The target is a pyridoxine 5'-phosphate oxidase dimerisation C-terminal domain-containing protein from Spongiibacter.

Target sequence: MYSILSRAKVKHLWSGRLGEESTMGHTARQKTGRTAMIAQHDKPLQALREHYQQAMTEGDAAAKTCTLATVENGELSLRTLVLRELAERGPVIFINDSSPKWRALMTGGHSELLLFWPSQMRQYRLRGAWQLLEEDEMRRHWQHKPDGSKWLDHYYAQCQPQSSELADEDDLAAGIDDLRRAHTADDIPFSPNARGLRLQVDWLEHWSASPDGLHRRYRYQRDRAGQWRHQCLVP

Starting nanobody, numbered sequentially along the chain: QVQLQESGGGLVQAGGSLRLSCAASGNIDDIEFSGWYRQAPGKEREFVAGIVRDYRFYADSVKGRFTISRDNAKNTVYLQMNSLKPEDTAVYYCAARLFSETSLYWGQGTQVTVSS

A model of the two together, with the target as the first chain:
């Protein structure tokens, strides 16, 4: 039994039942949609990466970020983070080790990563286990980090922890200015308190808008043997 | 697969100390995370302490009183609990996660009771 299909195929069924891709009708469009959904269900992480690359190619600014939900001491918290990488081994984010979410992620606390790409009207929700990057990999990511983010990591390490209270709202800018003025090298040095984490995904949901208004929603779960199962969900 | 067996629980007076042990067997070379959790009656299981590589993590309620350590030769993780309080009374569970997996393996738990 096949899962429900997606894509912008129905709006073009124009001239009645004879949908064609120049020489093929409605049947060809249905077949293409089913084949794409079958491939998606077999390799959901590959589909995720392909949709991500499409968003990047289309210039979707939302593809550069993600939303992370965490639970610490029974309290739910969400924030937007830079998505540093989404490749074969999974998405990468950086977390400051002074943050409460650092412990939550490393010790198996509940978390979820959400990706939403308006250019495609597509959403992914990802769960799994977080792994700490090796130092050489963290240093490679550091090289591409914007200078402002690098100074902020140093501020966390040398001045005040992330999420702590500022007595004066101007203290942040002043503290960063002090760090900059004390710095003499051409490059901003690597801050060891900025930790790179990769999510090993074993659960994801894929939601996408459809031209027919019947949005598509699928859930995927990977077992310990590495096999993916999917469910079609009521949107 | 990993099997975990806790030991060292018991009854102790407030201010006292206990040392819990968690012996691991199976695919122990693949262990990335080892830790301790606890569950008091009527409460949810909560994190106590954990090790990932050289990093050690502690819940705020136990920081400074509890120490997690690992003996690789014995494939055993320890929780040294000092300055125990009645609030520390709970079933303590050892947990581990393998590098290739996303779920925790759990021990059967050991009771710790701190009397006032």
């Amino acid at each position: 039994m096949y899962s429900i299909l997606s894509r912008a195929k129905v709006k073009h069924l124009w001239s009645g039942r004879l949908g064609e891709e120049s020489t093929m009708g409605h049947t060809a469009r249905q077949k293409t949609g089913r084949t794409a959904m079958i491939a998606q269900h077999d390799k959901p992480l590959q589909a995720l990466r392909e949709h991500y690359q499409q968003a990047m190619t289309e210039g979707d600014a939302a593809a550069k970020t993600c939303t992370l939900a965490t639970v610490e001491n029974g309290e739910l918290s969400l924030r937007t983070l830079v998505l540093r990488e989404l490749a074969e081994r999974g998405p990468v984010i950086f977390i400051n080790d002074s943050s409460p979410k650092w412990r939550a992620l490393m010790t198996g606390g509940h978390s979820e990563l959400l990706l939403f790409w308006p250019s495609q009207m597509r959403q992914y929700r990802l769960r799994g286990a977080w792994q700490l990057l090796e130092e050489d990999e963290m240093r490679r990511h550091w090289q591409h980090k914007p200078d402002g983010s690098k100074w902020l990591d140093h501020y966390y390490a040398q001045c005040q922890p992330q999420s702590s209270e500022l007595a004066d709202e101007d203290d942040l800018a002043a503290g960063i200015d002090d760090l900059r003025r004390a710095h003499t090298a051409d490059d901003i040095p690597f801050s060891p308190n900025a930790r790179g984490l990769r999510l090993q995904v074993d659960w994801l949901e894929h939601w996408s808008a459809s031209p027919d208004g019947l949005h598509r929603r699928y859930r995927y779960q990977r077992d310990r043997a590495g096999q993916w199962r999917h469910q079609c969900l009521v949107p | 697969q990993v099997q975990l067996q806790e030991s060292g629980g018991g009854l102790v007076q407030a201010g006292g100390s206990l040392r819990l042990s968690c012996a691991a067997s199976g695919n122990i070379d693949d262990i990335e995370f080892s830790g301790w959790y606890r569950q008091a009656p009527g409460k949810e299981r909560e994190f106590v302490a954990g090790i990932v590589r050289d990093y050690r993590f502690y819940a705020d309620s136990v920081k400074g009183r509890f120490t997690i350590s690992r003996d690789n030769a014995k494939n055993t993780v320890y929780l040294q609990m000092n300055s125990l309080k009645p609030e520390d009374t709970a079933v303590y569970y050892c947990a581990a996660r393998l590098f290739s997996e996303t779920s925790l393996y759990w021990g059967q738990g050991t009771q710790v009771t701190v009397s006032s």

Nothing here is measured in the laboratory: every structure and every effect on binding is a model's prediction.

## Position 33

After F33→V in CDR1, is the binder predicted to bind more or less avidly? Less avidly, it seems. In the parent, the best design so far, F33 rests against T107 on a target helix. The mutant cannot be placed reliably on the target, so its contacts are unknown, but valine may be too short to replace the ring. The edit is dropped.

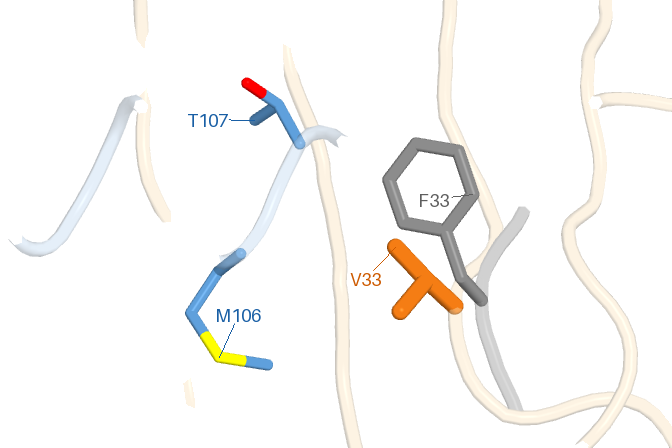
F33→V beside target M106 and T107, with the old side chain gray, the new one orange and target residues blue. These views use one predicted model apiece and draw its polar contacts as dashes; some don't hold up in repeat predictions, and the text doesn't count them.

## Position 104

In which direction does L104→Y in CDR3 push predicted binding? Upward. The leucine only grazes target R224, while the tyrosine also brushes target T107 and G108. Elsewhere, binder R97 gains a hydrogen bond to the backbone of target W130. Since the tyrosine's own contacts are light, the benefit may lie in how CDR3 settles. This mutant becomes the parent.

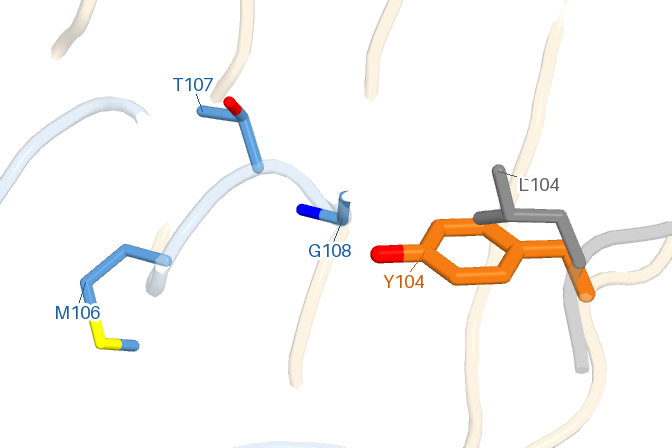
L104→Y with target M106, T107 and G108.

## Positions 55, 99 and 100

Compare the mutant carrying Y55→I in CDR2 and F99→L and S100→T in CDR3 with the parent: which is predicted to bind more tightly? The mutant. Y55 lies against target W102, L132 and R195 and hydrogen-bonds to R195, whereas isoleucine keeps only W102. L99 packs against target Q131 as the phenylalanine does, and adds a hydrogen bond through the backbone. T100 gives up the serine's backbone bond to target Q200.

Binder E32 also gains a hydrogen bond to the backbone of target L132. Smaller side chains at 55 and 99 may let the loops sit better against that strand, though no single edit can take the credit. All three carry forward.

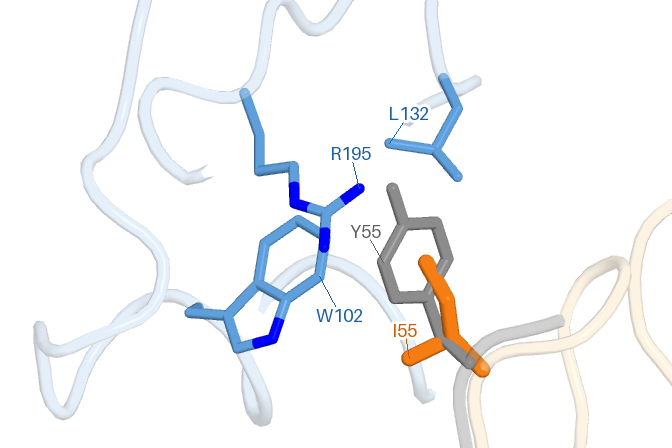
Y55→I with target W102, L132 and R195.

## Positions 30, 32 and 56

With D30→S and E32→Q in CDR1 and R56→G in CDR2, is modelled binding more or less avid? Far less, it seems. Positions 30 and 56 make no lasting contact before or after. Q32 keeps the bond to target L132, adds one to the W130 backbone and packs against Q131.

Other contacts shift too: binder Y37 loses its hydrogen bond to the target T107 backbone, and binder R97 leaves target A129 for M106 and G108. These mixed changes do not explain so large a fall. The parent stays.

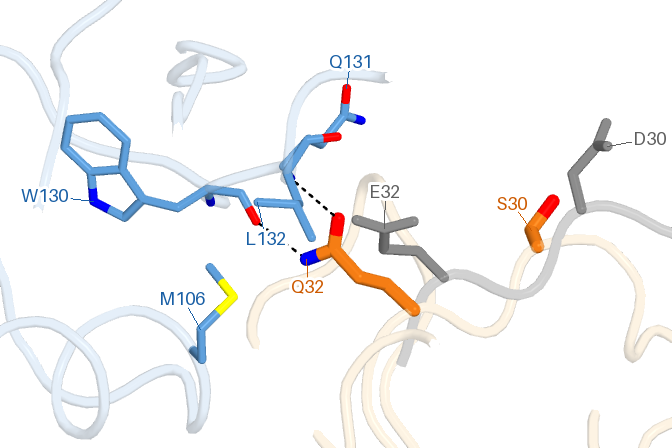
E32→Q and D30→S with target M106, W130, Q131 and L132.

## Positions 32, 56 and 104

Which way do E32→Q, R56→G and Y104→P move predicted binding? Upward. Q32 again bonds to the backbones of target W130 and L132 and packs against Q131. Unlike glutamate's carboxylate, its amide can both donate and accept hydrogen bonds, which suits an exposed strand edge. G56 makes no steady contact. P104 loses the bond that Y104 makes in this parent to the target G108 backbone, and only skims T107.

Binder F33, V52 and I55 pick up target M106, W102 and R195 respectively, while binder Y37 loses its T107 bond and F57 leaves M106 and T107. The previous mutant shares E32→Q and R56→G, so the contrast points to keeping D30, adding P104, or both. This mutant becomes the parent.

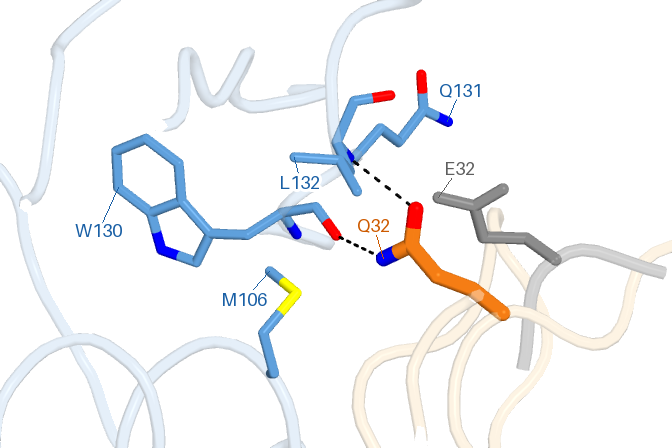
E32→Q with target M106, W130, Q131 and L132.

## Positions 32, 53 and 57

Set Q32→S, with R53→H and F57→M in CDR2, against the parent: which is expected to bind more tightly? The parent, by a wide margin. The mutant has no dependable binding pose. In the parent, Q32 holds the target strand, R53 bonds to the backbones of target L132 and L133 and forms a salt bridge with E134, and F57 covers target W102 and R103.

Serine is shorter than glutamine, histidine is shorter than arginine and usually neutral, and methionine lacks a flat ring. Any of these could matter, and none is kept.

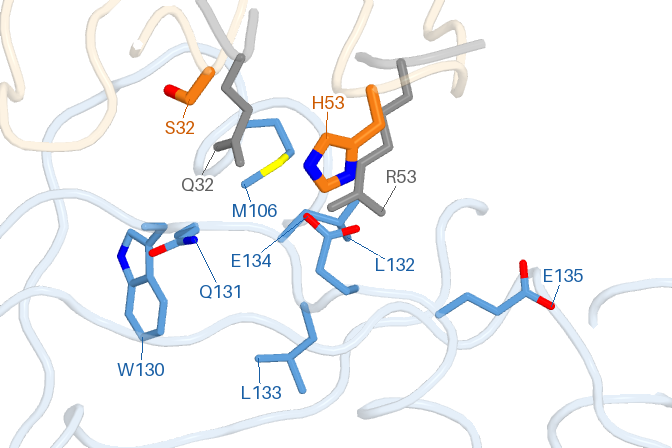
R53→H and Q32→S with target M106 and the stretch from W130 to E135.

## Positions 29, 54 and 103

After D29→S in CDR1, D54→T in CDR2 and S103→E in CDR3, is the binder predicted to hold on more or less avidly? Apparently neither; binding looks about the same. None of these positions steadily touches the target in either design, which probably explains why their charges can change so freely. The parent stays.

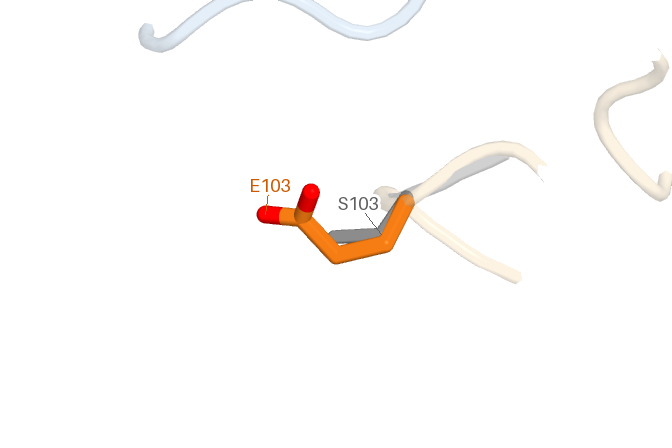
S103→E, with no target residue close enough to draw.

## Positions 28, 54 and 103

Where does I28→T in CDR1, together with D54→T and S103→E, push modelled binding? Nowhere much; it stays put. Like the other two, position 28 has no stable contact before or after, so making it polar presumably costs the interface little. The edits are not retained.

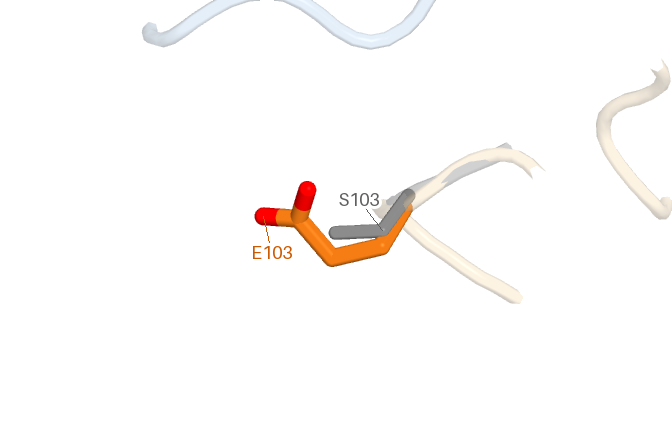
S103→E in this mutant, with no target residue near enough to show.

## Positions 55, 99 and 100 again

Between the parent and a mutant with I55→V, L99→K and T100→S, which is predicted to bind more tightly? The parent. I55 packs against target W102 and R195, but the shorter valine loses W102 and only grazes D97 and R195. K99 keeps the backbone bond to target Q131 without the leucine's packing. Serine at 100 brushes the same target residues as threonine.

Lost packing at 55, 99 or both is the likeliest cause. The edits are dropped.

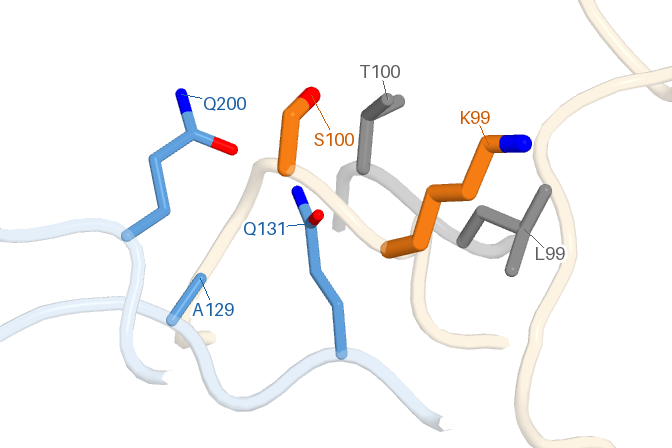
L99→K and T100→S with target A129, Q131 and Q200.

## Positions 28, 29 and 54

Do I28→T, D29→S and D54→T make predicted binding more or less avid? Neither, it appears. Old and new side chains alike lack steady contact with the target, so even removing both negative charges seems to matter little. The parent is kept.

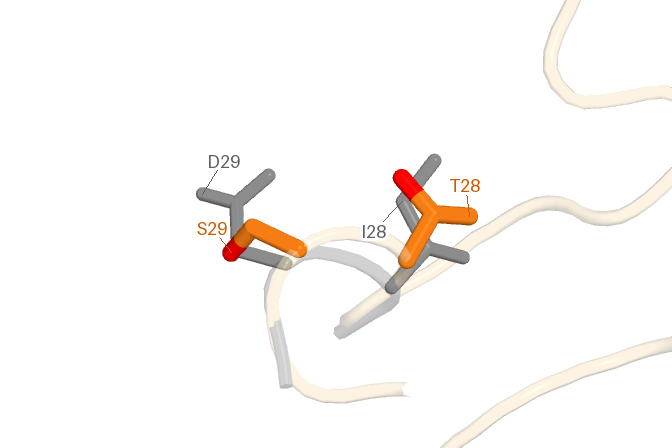
I28→T and D29→S, with no target residue within drawing range.

## Positions 33, 52 and 55

In which direction do F33→S, V52→M and I55→W push expected binding? Sharply downward. No trustworthy pose emerges. In the parent, these residues form a hydrophobic patch over the target helix, with F33 on M106 and T107, V52 on W102 and M106, and I55 on W102 and nearby R195.

Serine may leave a gap, as suspected for valine at 33, while methionine and tryptophan may crowd the space around target W102. The mutant is set aside.

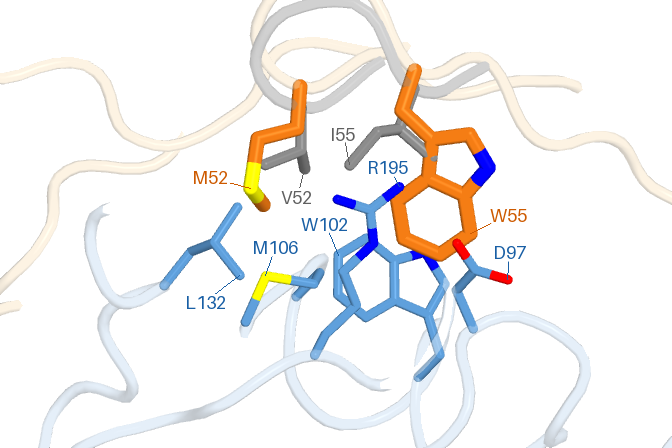
V52→M and I55→W laid onto the parent's pose, with target D97, W102, M106, L132 and R195.

## Positions 33, 57 and 97

Compare the parent with a mutant bearing F33→L, F57→L and, in CDR3, R97→E: which is modelled to bind more tightly? The parent, by far. The mutant's position on the target is uncertain. The leucines remove the rings that cover the target helix. Parent R97 hydrogen-bonds to the backbones of target M106 and W130, and glutamate cannot donate such bonds to carbonyl oxygens. Which loss matters most is unresolved, and the parent stays.

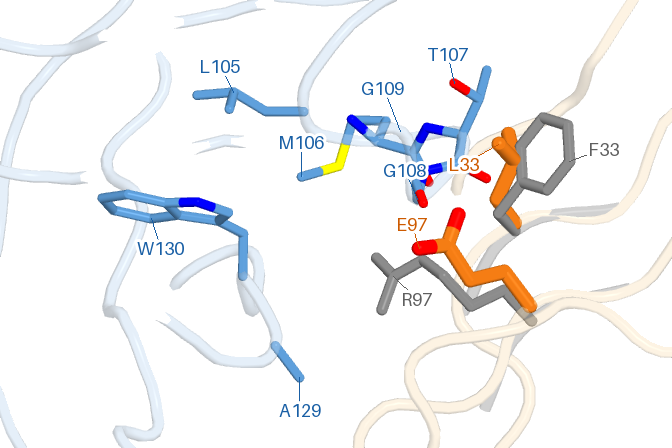
R97→E and F33→L laid onto the parent's pose, with target L105 to G109, A129 and W130.

## Position 28

After I28→T alone, is predicted binding more or less avid? Apparently neither. Position 28 still makes no lasting contact, and binder V52 trades target W102 for L132 with no evident consequence. The edit is not adopted.

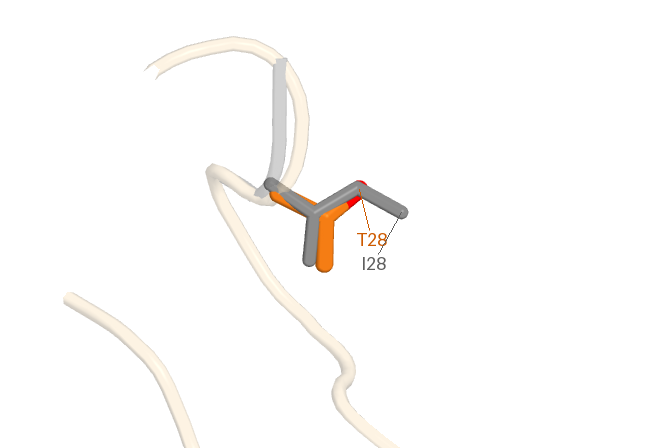
I28→T, with no target residue close enough to appear.

## Positions 55, 57 and 100

Which way do I55→M, F57→I and T100→F push predicted binding? Steeply downward. The edited residues stay in contact: M55 keeps target W102 and R195, I57 keeps W102 and R103 and adds M106, and F100 packs against Q200, which threonine only brushes. Binder D60 gains a salt bridge with target R103, though binder K63 brings a like charge close to it.

However, binder Q32 and R97 lose their bonds to the backbones of target L132 and W130 respectively, and binder V52 leaves W102. The new shapes may shift the binder away from the strand. The parent stays.

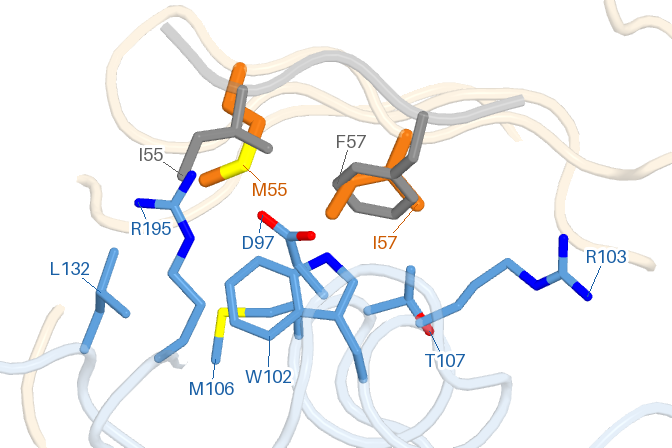
F57→I and I55→M with target residues including W102, R103, M106 and R195.

## What the target asks of a binder

The best design is the mutant made with E32→Q, R56→G and Y104→P, which also inherits Y55→I, F99→L and S100→T. It is predicted to bind far better than the start, with a confidently modelled interface.

Its sequence: QVQLQESGGGLVQAGGSLRLSCAASGNIDDIQFSGWYRQAPGKEREFVAGIVRDIGFYADSVKGRFTISRDNAKNTVYLQMNSLKPEDTAVYYCAARLLTETSPYWGQGTQVTVSS

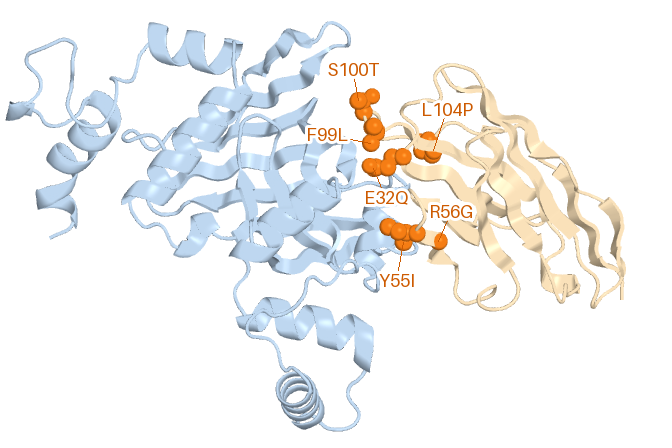
The final complex, with the target pale blue, the binder pale orange and side chains that differ from the start as orange spheres.

The predictions favor a fitted hydrophobic surface over the target helix at W102, R103, M106 and T107. The binder supplies it with aromatic F33, F57 and framework F47, plus compact, branched V52 and I55. The ring at 33 has the most direct support, since F33→V alone lowers predicted binding.

Along target W130 to E134, the predictions favor long hydrogen-bond donors that reach the backbone: binder Q32, R97 and R53, the last also pairing with E134. Binder L99 adds nonpolar packing on target Q131, and binder T102 rests on G128 and A129.

Binder positions 28, 29, 54 and 103 tolerate the edits tried, but lack of contact does not guarantee freedom, as D30 may matter. The predictions argue against removing the rings at 33 and 57, shortening or reversing the charge of the arginines, adding bulk at 52, 55 or 100, and trimming I55 or making L99 charged, though most of these warnings rest on combined edits.